# Shaping a nanobody against a RibD C-terminal domain protein

Target sequence: MIPRVGTVADVTELASFYADPPRGVRANMIFSADGAAAFGGRAGPLSCPTDQQLLKILRGFADVVLVGAGTARAENYGPVRLPDAGPTPPPIAVISRSGRLPSRLLSEPGRPPIVVTCAGAAAARDQPGDRRQVLVAGEDSVDVSRAVALLRARGMHRILCEGGPTVLDELVEADAVDEICVTLAPNLAASQPVGHRLTPSSLPAPVTMRLEHALVCDDYVFLKYRR

Starting nanobody: EVKLVESGGGLVQPGGSLRLSCAASGSISRLDDMGWYRQTPGKQRDLVADILDDGDAVYGDSVKGRFTISRDNTKNTVYLQMNSLKPEDTAVYYCYGDYDDIRAYWGQGTQVTVSS

Predicted starting complex, target first:
Amino acid sequence: MIPRVGTVADVTELASFYADPPRGVRANMIFSADGAAAFGGRAGPLSCPTDQQLLKILRGFADVVLVGAGTARAENYGPVRLPDAGPTPPPIAVISRSGRLPSRLLSEPGRPPIVVTCAGAAAARDQPGDRRQVLVAGEDSVDVSRAVALLRARGMHRILCEGGPTVLDELVEADAVDEICVTLAPNLAASQPVGHRLTPSSLPAPVTMRLEHALVCDDYVFLKYRR
Amino acid sequence: EVKLVESGGGLVQPGGSLRLSCAASGSISRLDDMGWYRQTPGKQRDLVADILDDGDAVYGDSVKGRFTISRDNTKNTVYLQMNSLKPEDTAVYYCYGDYDDIRAYWGQGTQVTVSS
């Protein structure tokens, strides 16, 4: 297989290269040129309009959007809005022990969110105006790979993981990432703590992926790697 | 590995006060949520209080107005000021921490006994 390498004119051309999501987990992440996943605790400062529009289009290819609660709160997630009239937007599934979701997910019109929590936390979580579904994955901590299995058992086969770093780490450790899409921003961010972990993950060796495209738009590099 | 170390439990008369503290150390430099659960024999652990790193706090219904949770993020430490203690507050109190709203860590527990 020969990867597609080149320059694209706009988000419409760029997005055409993503129209083949796997039946499994597609992760989408952004990094600065020096490897930071955030600036000031958020991914937004690294992004651009093309990357933001691409993310909305990627959501349209998904049966469900999977995200950690920290990212959902920091980025003030609301229900998915698709750029085109047409198919029903996917729901957002939030990995959250606490069940504390951004208020926009609970109050704005759209697909009700799914909360993935654990058994030890589930009993404490009645919230007023609750329009959400609750899935239980794990005991005291949320089991992220079990969360993926539960979503797939419900017919949601094309899963877009939007991070954060802990959710992605656990999916990688579980060998559960079928494709990763990376935006490389033309930024230097220096040291930016994304989490507070002081030791490496349990992964014994890097997982090798195969490049499918490397596309340039507006000084940004858009990469797609597949298993 | 994350360790949570509680202190401040003990025996107190009804109407009295205690202050619990719990410090986190180890492989994670800061936890997102920290808090306290309590357990009496034969029952499930009940939420006492939970506090986010920005200071937002949630309390169990039976302790509202009597207990105050606070935290010092520079010391990765959570505190529980327990006032107007009742015999019903007798329990093992477990320090709890959450990383990224996914991973839970628990202390070994400290006994609080309220009796005359």

The target is the riboflavin biosynthesis protein RibD C-terminal domain protein from Actinomycetes. Its site combines basic residues (R73, R97, R100), a hydrophobic patch (I95, V142, V144, V167) near T166 and E170, and a loop spanning G195 to L198.

Below, residues belong to the binder unless marked as the target's, and numbering is sequential rather than by an antibody scheme. Each round modifies the template, the best design so far. Every structure and binding outcome here is computed, not measured.

## Round 1

Q: L52 in CDR2 rests against target R100. What does L52W do?

A: The predicted effect is neutral, and the template stays. Tryptophan lies against the same arginine, while the salt bridge from D33 to that residue disappears. The larger ring brings no evident net gain.

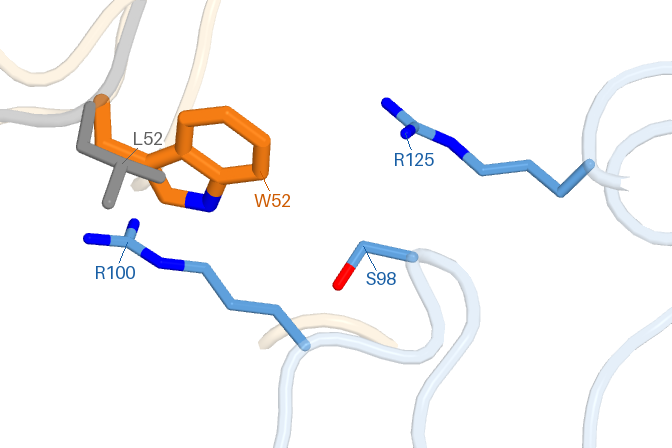
L52W near target S98, R100 and R125, with the old side chain gray, the new one orange and target residues blue. Here and below, any dashes link polar atoms that lie close in one sampled model; the text counts only contacts that most of the models share.

## Round 2

Q: A104 in CDR3 touches target R97. How does A104R fare?

A: It outperforms the template in silico and replaces it. Arginine keeps that contact and the backbone hydrogen bond to target S141, despite bringing like charges together. Elsewhere, W106 gains a hydrogen bond to target D140, R103 meets target S141, and S27 settles against target L198. These gains may outweigh the repulsion.

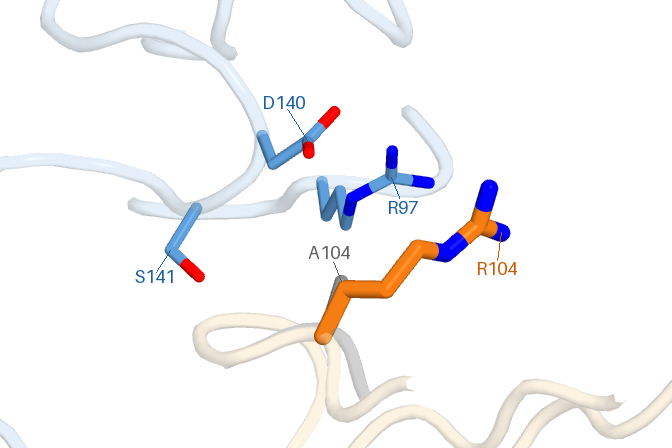
A104R with target R97, D140 and S141.

## Round 3

Q: With R104 in place, what comes of L52W?

A: Predicted binding is essentially unchanged, so leucine stays. Tryptophan reaches target S98 as well as R100, but wider contact need not mean a better design.

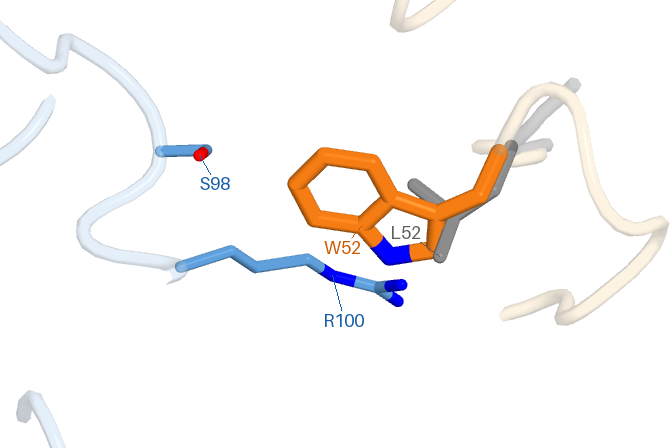
L52W beside target S98 and R100.

## Round 4

Q: S29 in CDR1 only grazes target P193. What about S29F?

A: By the model, it makes little difference and is not kept. Phenylalanine finds no lasting partner for its ring, and L52 loses touch with target R100.

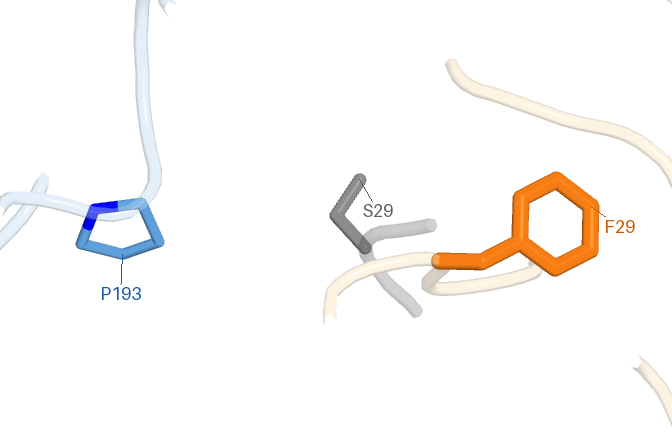
S29F near target P193.

## Round 5

Q: Suppose I28H in CDR1 accompanies Y99K and R104K in CDR3. What follows?

A: The predicted effect is strongly negative, and the template stands. Beforehand, I28 has no stable contact, Y99 brushes target T166, G195 and R197, and R104 engages target R97 and S141. The variant cannot be placed reliably, so contacts cannot tell us which substitution is responsible.

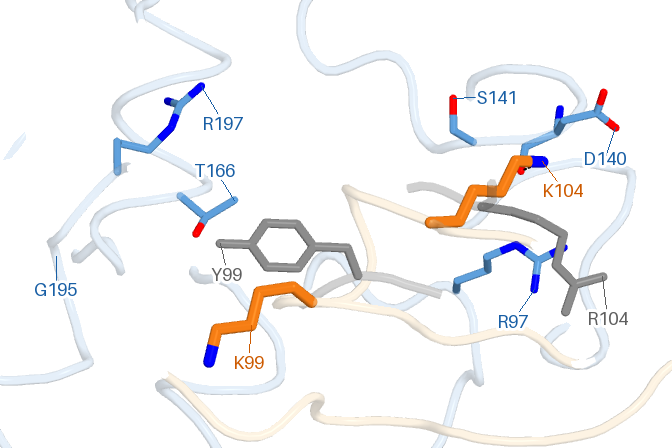
R104K and Y99K with target R97, S141, T166 and R197.

## Round 6

Q: How do L52W and A57T in CDR2 combine with R103F in CDR3?

A: Together they are predicted to strengthen binding, and all three enter the template. F103 gives up arginine's salt bridge to target E170 and lies against target S141 and E170. W52 adds contact with target S98, while position 57 stays off the interface. D54 replaces D33 as a salt-bridge partner of target R100, and S27 gains a backbone hydrogen bond with target L198 and contact with target T199.

Since L52W alone is neutral, R103F is a plausible contributor, but no variant isolates it.

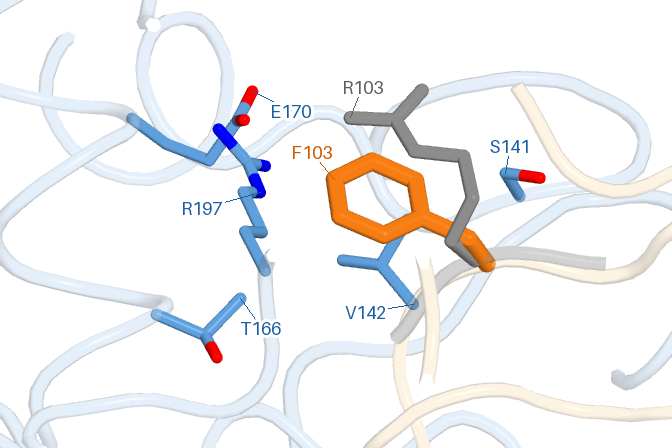
R103F among target S141, V142, T166, E170 and R197.

## Round 7

Q: What happens with S29P in CDR1 plus I102R and F103E in CDR3?

A: The variant is far less likely to bind, by the model, and is dropped. I102 normally sits in the hydrophobic patch and pairs its backbone with target V142. Arginine still touches the patch and forms a salt bridge with target E170, but loses that pairing.

The binder shifts, and S27 and Y99 lose their hydrogen bonds to the target loop. P29 now meets target L198, E103 pairs with target R197, and D32 with target R73. The new salt bridges apparently cannot make up for the original fit.

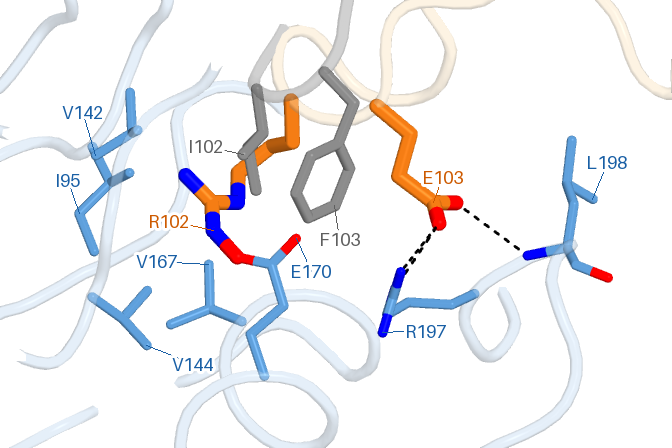
I102R and F103E with target I95, V142, E170 and R197.

## Round 8

Q: Y99 in CDR3 hydrogen-bonds to the backbone of target H196. Where does Y99N lead?

A: It underperforms in silico, so tyrosine remains. Asparagine holds no steady contact, S27 leaves target T199, and F103 trades target S141 for target T166. A small polar side chain may sit poorly against this loop.

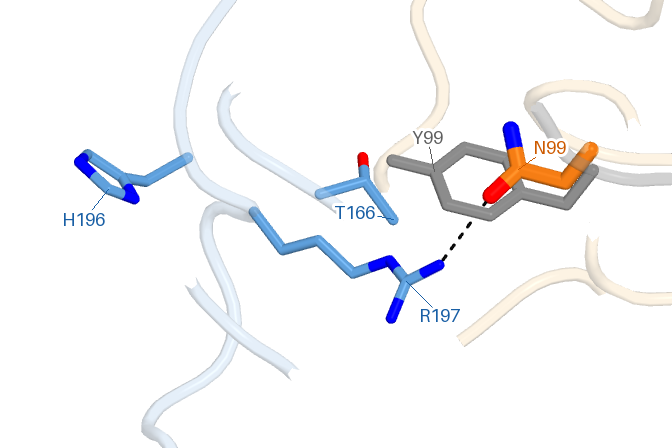
Y99N near target T166, H196 and R197.

## Round 9

Q: And Y99L at the same position?

A: The model puts it level with the template, which is retained. Leucine exchanges the hydrogen bond for packing against target H196. Compared with the similarly sized asparagine, this suggests that nonpolar contact can stand in for that bond.

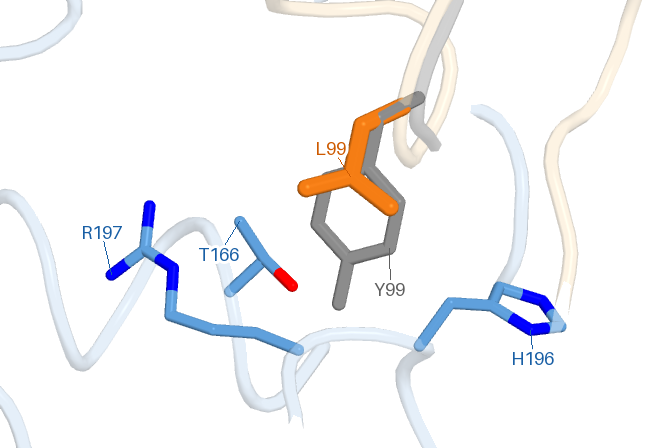
Y99L near target T166, H196 and R197.

## Round 10

Q: What is the effect of D101H in CDR3?

A: It is predicted to weaken binding sharply and is discarded. D101 forms a salt bridge with target R73 and hydrogen bonds along target S96, R97 and S98. A compact carboxylate suits such a cluster of hydroxyls and backbone amides. Histidine, larger and mostly uncharged, probably cannot reproduce this, although the variant yields no dependable pose to inspect.

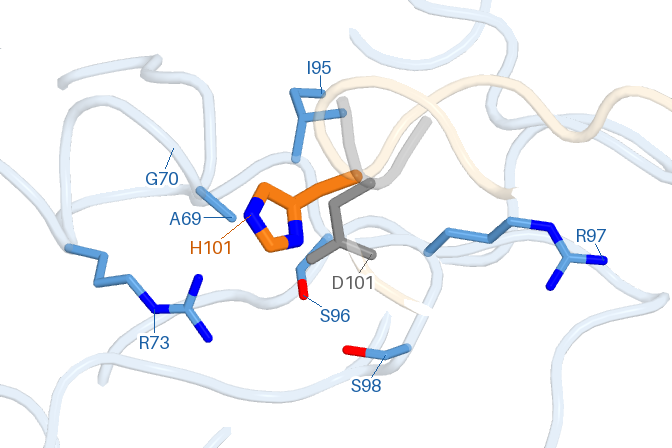
D101H with target A69, R73, S96, R97 and S98.

## Round 11

Q: How does CDR3 respond to Y99S, D100T and I102Y together?

A: The combination underperforms badly in silico, leaving the template as it is. The original residues hydrogen-bond to target H196, T166 and V142, respectively, whereas the variant has no convincing placement. Tyrosine might crowd the hydrophobic patch, but the three effects cannot be separated.

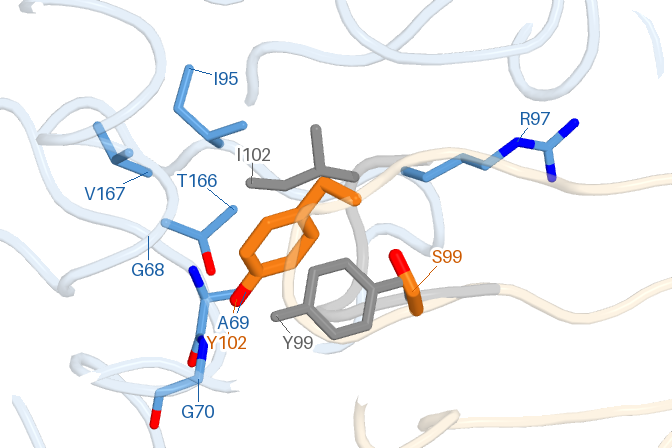
I102Y and Y99S, laid onto the earlier design's pose, with target I95, R97, T166 and V167.

## Round 12

Q: D33 in CDR1 now has no steady target partner. Does D33I matter?

A: The predicted effect is positive, and I33 joins the template. Isoleucine only skims target S98, but neighbouring D32 gains a salt bridge with target R73. The benefit may be indirect, with removal of an unpaired charge helping the loop settle.

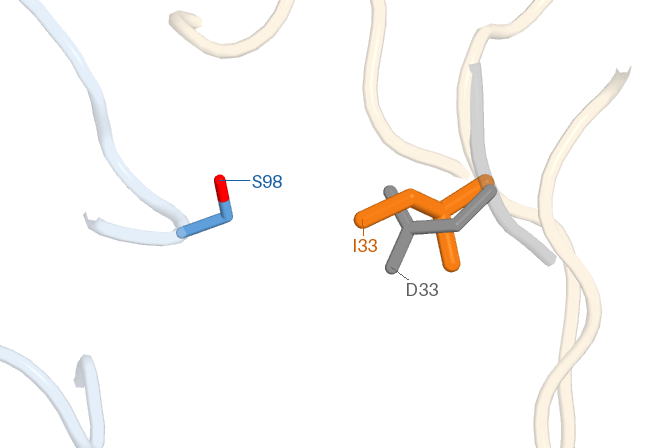
D33I beside target S98.

## Round 13

Q: V58 in CDR2 also lacks a target partner. What does V58N bring?

A: Modelled binding hardly moves, and valine is kept. Neither residue engages the target, and a new contact between Y99 and target G195 brings no clear advantage.

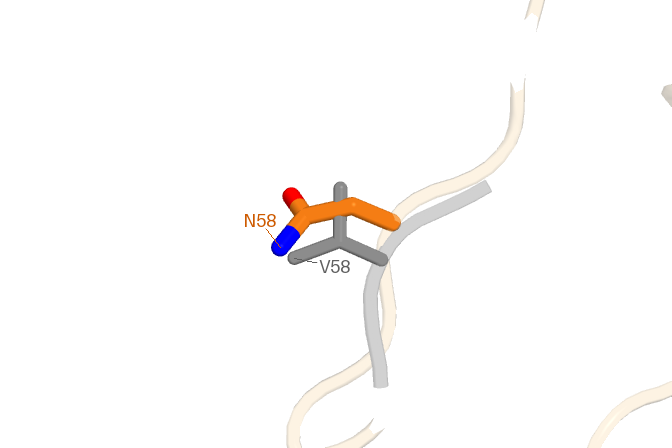
V58N, with no target residue close enough to draw.

## Round 14

Q: D100 in CDR3 touches and hydrogen-bonds to target T166. How does D100N compare?

A: It is less likely to bind, by the model, so aspartate stays. Asparagine preserves both interactions, so the contacts do not explain the decline. Perhaps the negative charge helps at longer range in this arginine-rich site.

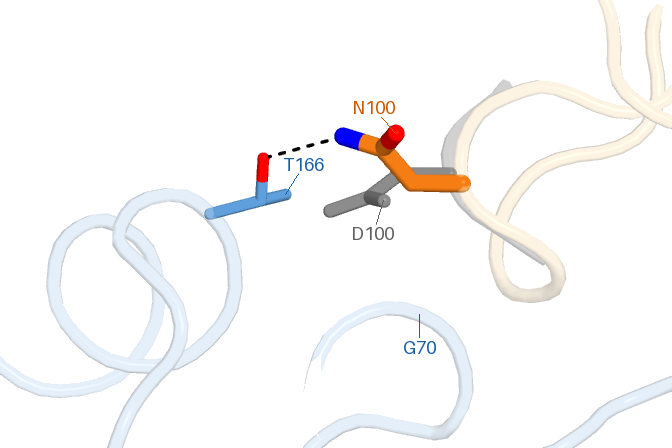
D100N with target G70 and T166.

## Round 15

Q: What results from S27V, W52Q and D101T, one substitution in each CDR?

A: Predicted binding weakens greatly, and none is adopted. In the template, S27 pairs with the backbone of target L198, W52 covers target R73, S98 and R100, and D101 holds its polar network. No trustworthy pose emerges for the variant. Losing D101 is a reasonable suspect given round 10, though the other substitutions may contribute.

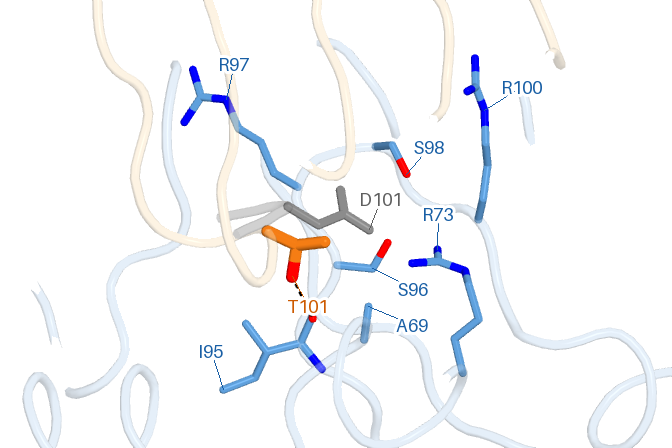
D101T with target R73, S96, R97, S98 and R100.

## What the target wants

The best design carries D33I, L52W, A57T, R103F and A104R. It far outperforms the starting nanobody in silico, and its interface is predicted with confidence.

Final sequence: EVKLVESGGGLVQPGGSLRLSCAASGSISRLDIMGWYRQTPGKQRDLVADIWDDGDTVYGDSVKGRFTISRDNTKNTVYLQMNSLKPEDTAVYYCYGDYDDIFRYWGQGTQVTVSS

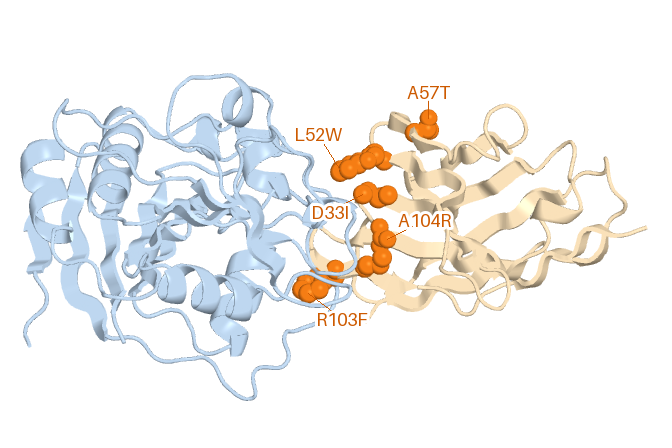
The final complex, with the target pale blue, the binder pale orange and side chains that differ from the start as orange spheres.

The predictions favor an interface centred on CDR3: aspartate at 101 for target R73 and S96 to S98, aspartate over asparagine at 100, and isoleucine at 102 against the hydrophobic patch, although 102 is only varied alongside other positions. Position 99 accepts tyrosine or leucine. Arginine is preferred to alanine at 104, with F103 and W106 making contacts on either side.

Around this core, the favored design sets D32 and D54 against target arginines, lays W52 across them, pairs the backbone of S27 with target L198, and has isoleucine at 33. W52 and F103 earn their support only as part of a combination.

The predictions argue against removing either carboxylate at 100 or 101, placing a small polar residue at 99, or adopting combinations that put a charged or bulky residue at 102. Added aromatic bulk alone at 29 or 52 offers no predicted gain.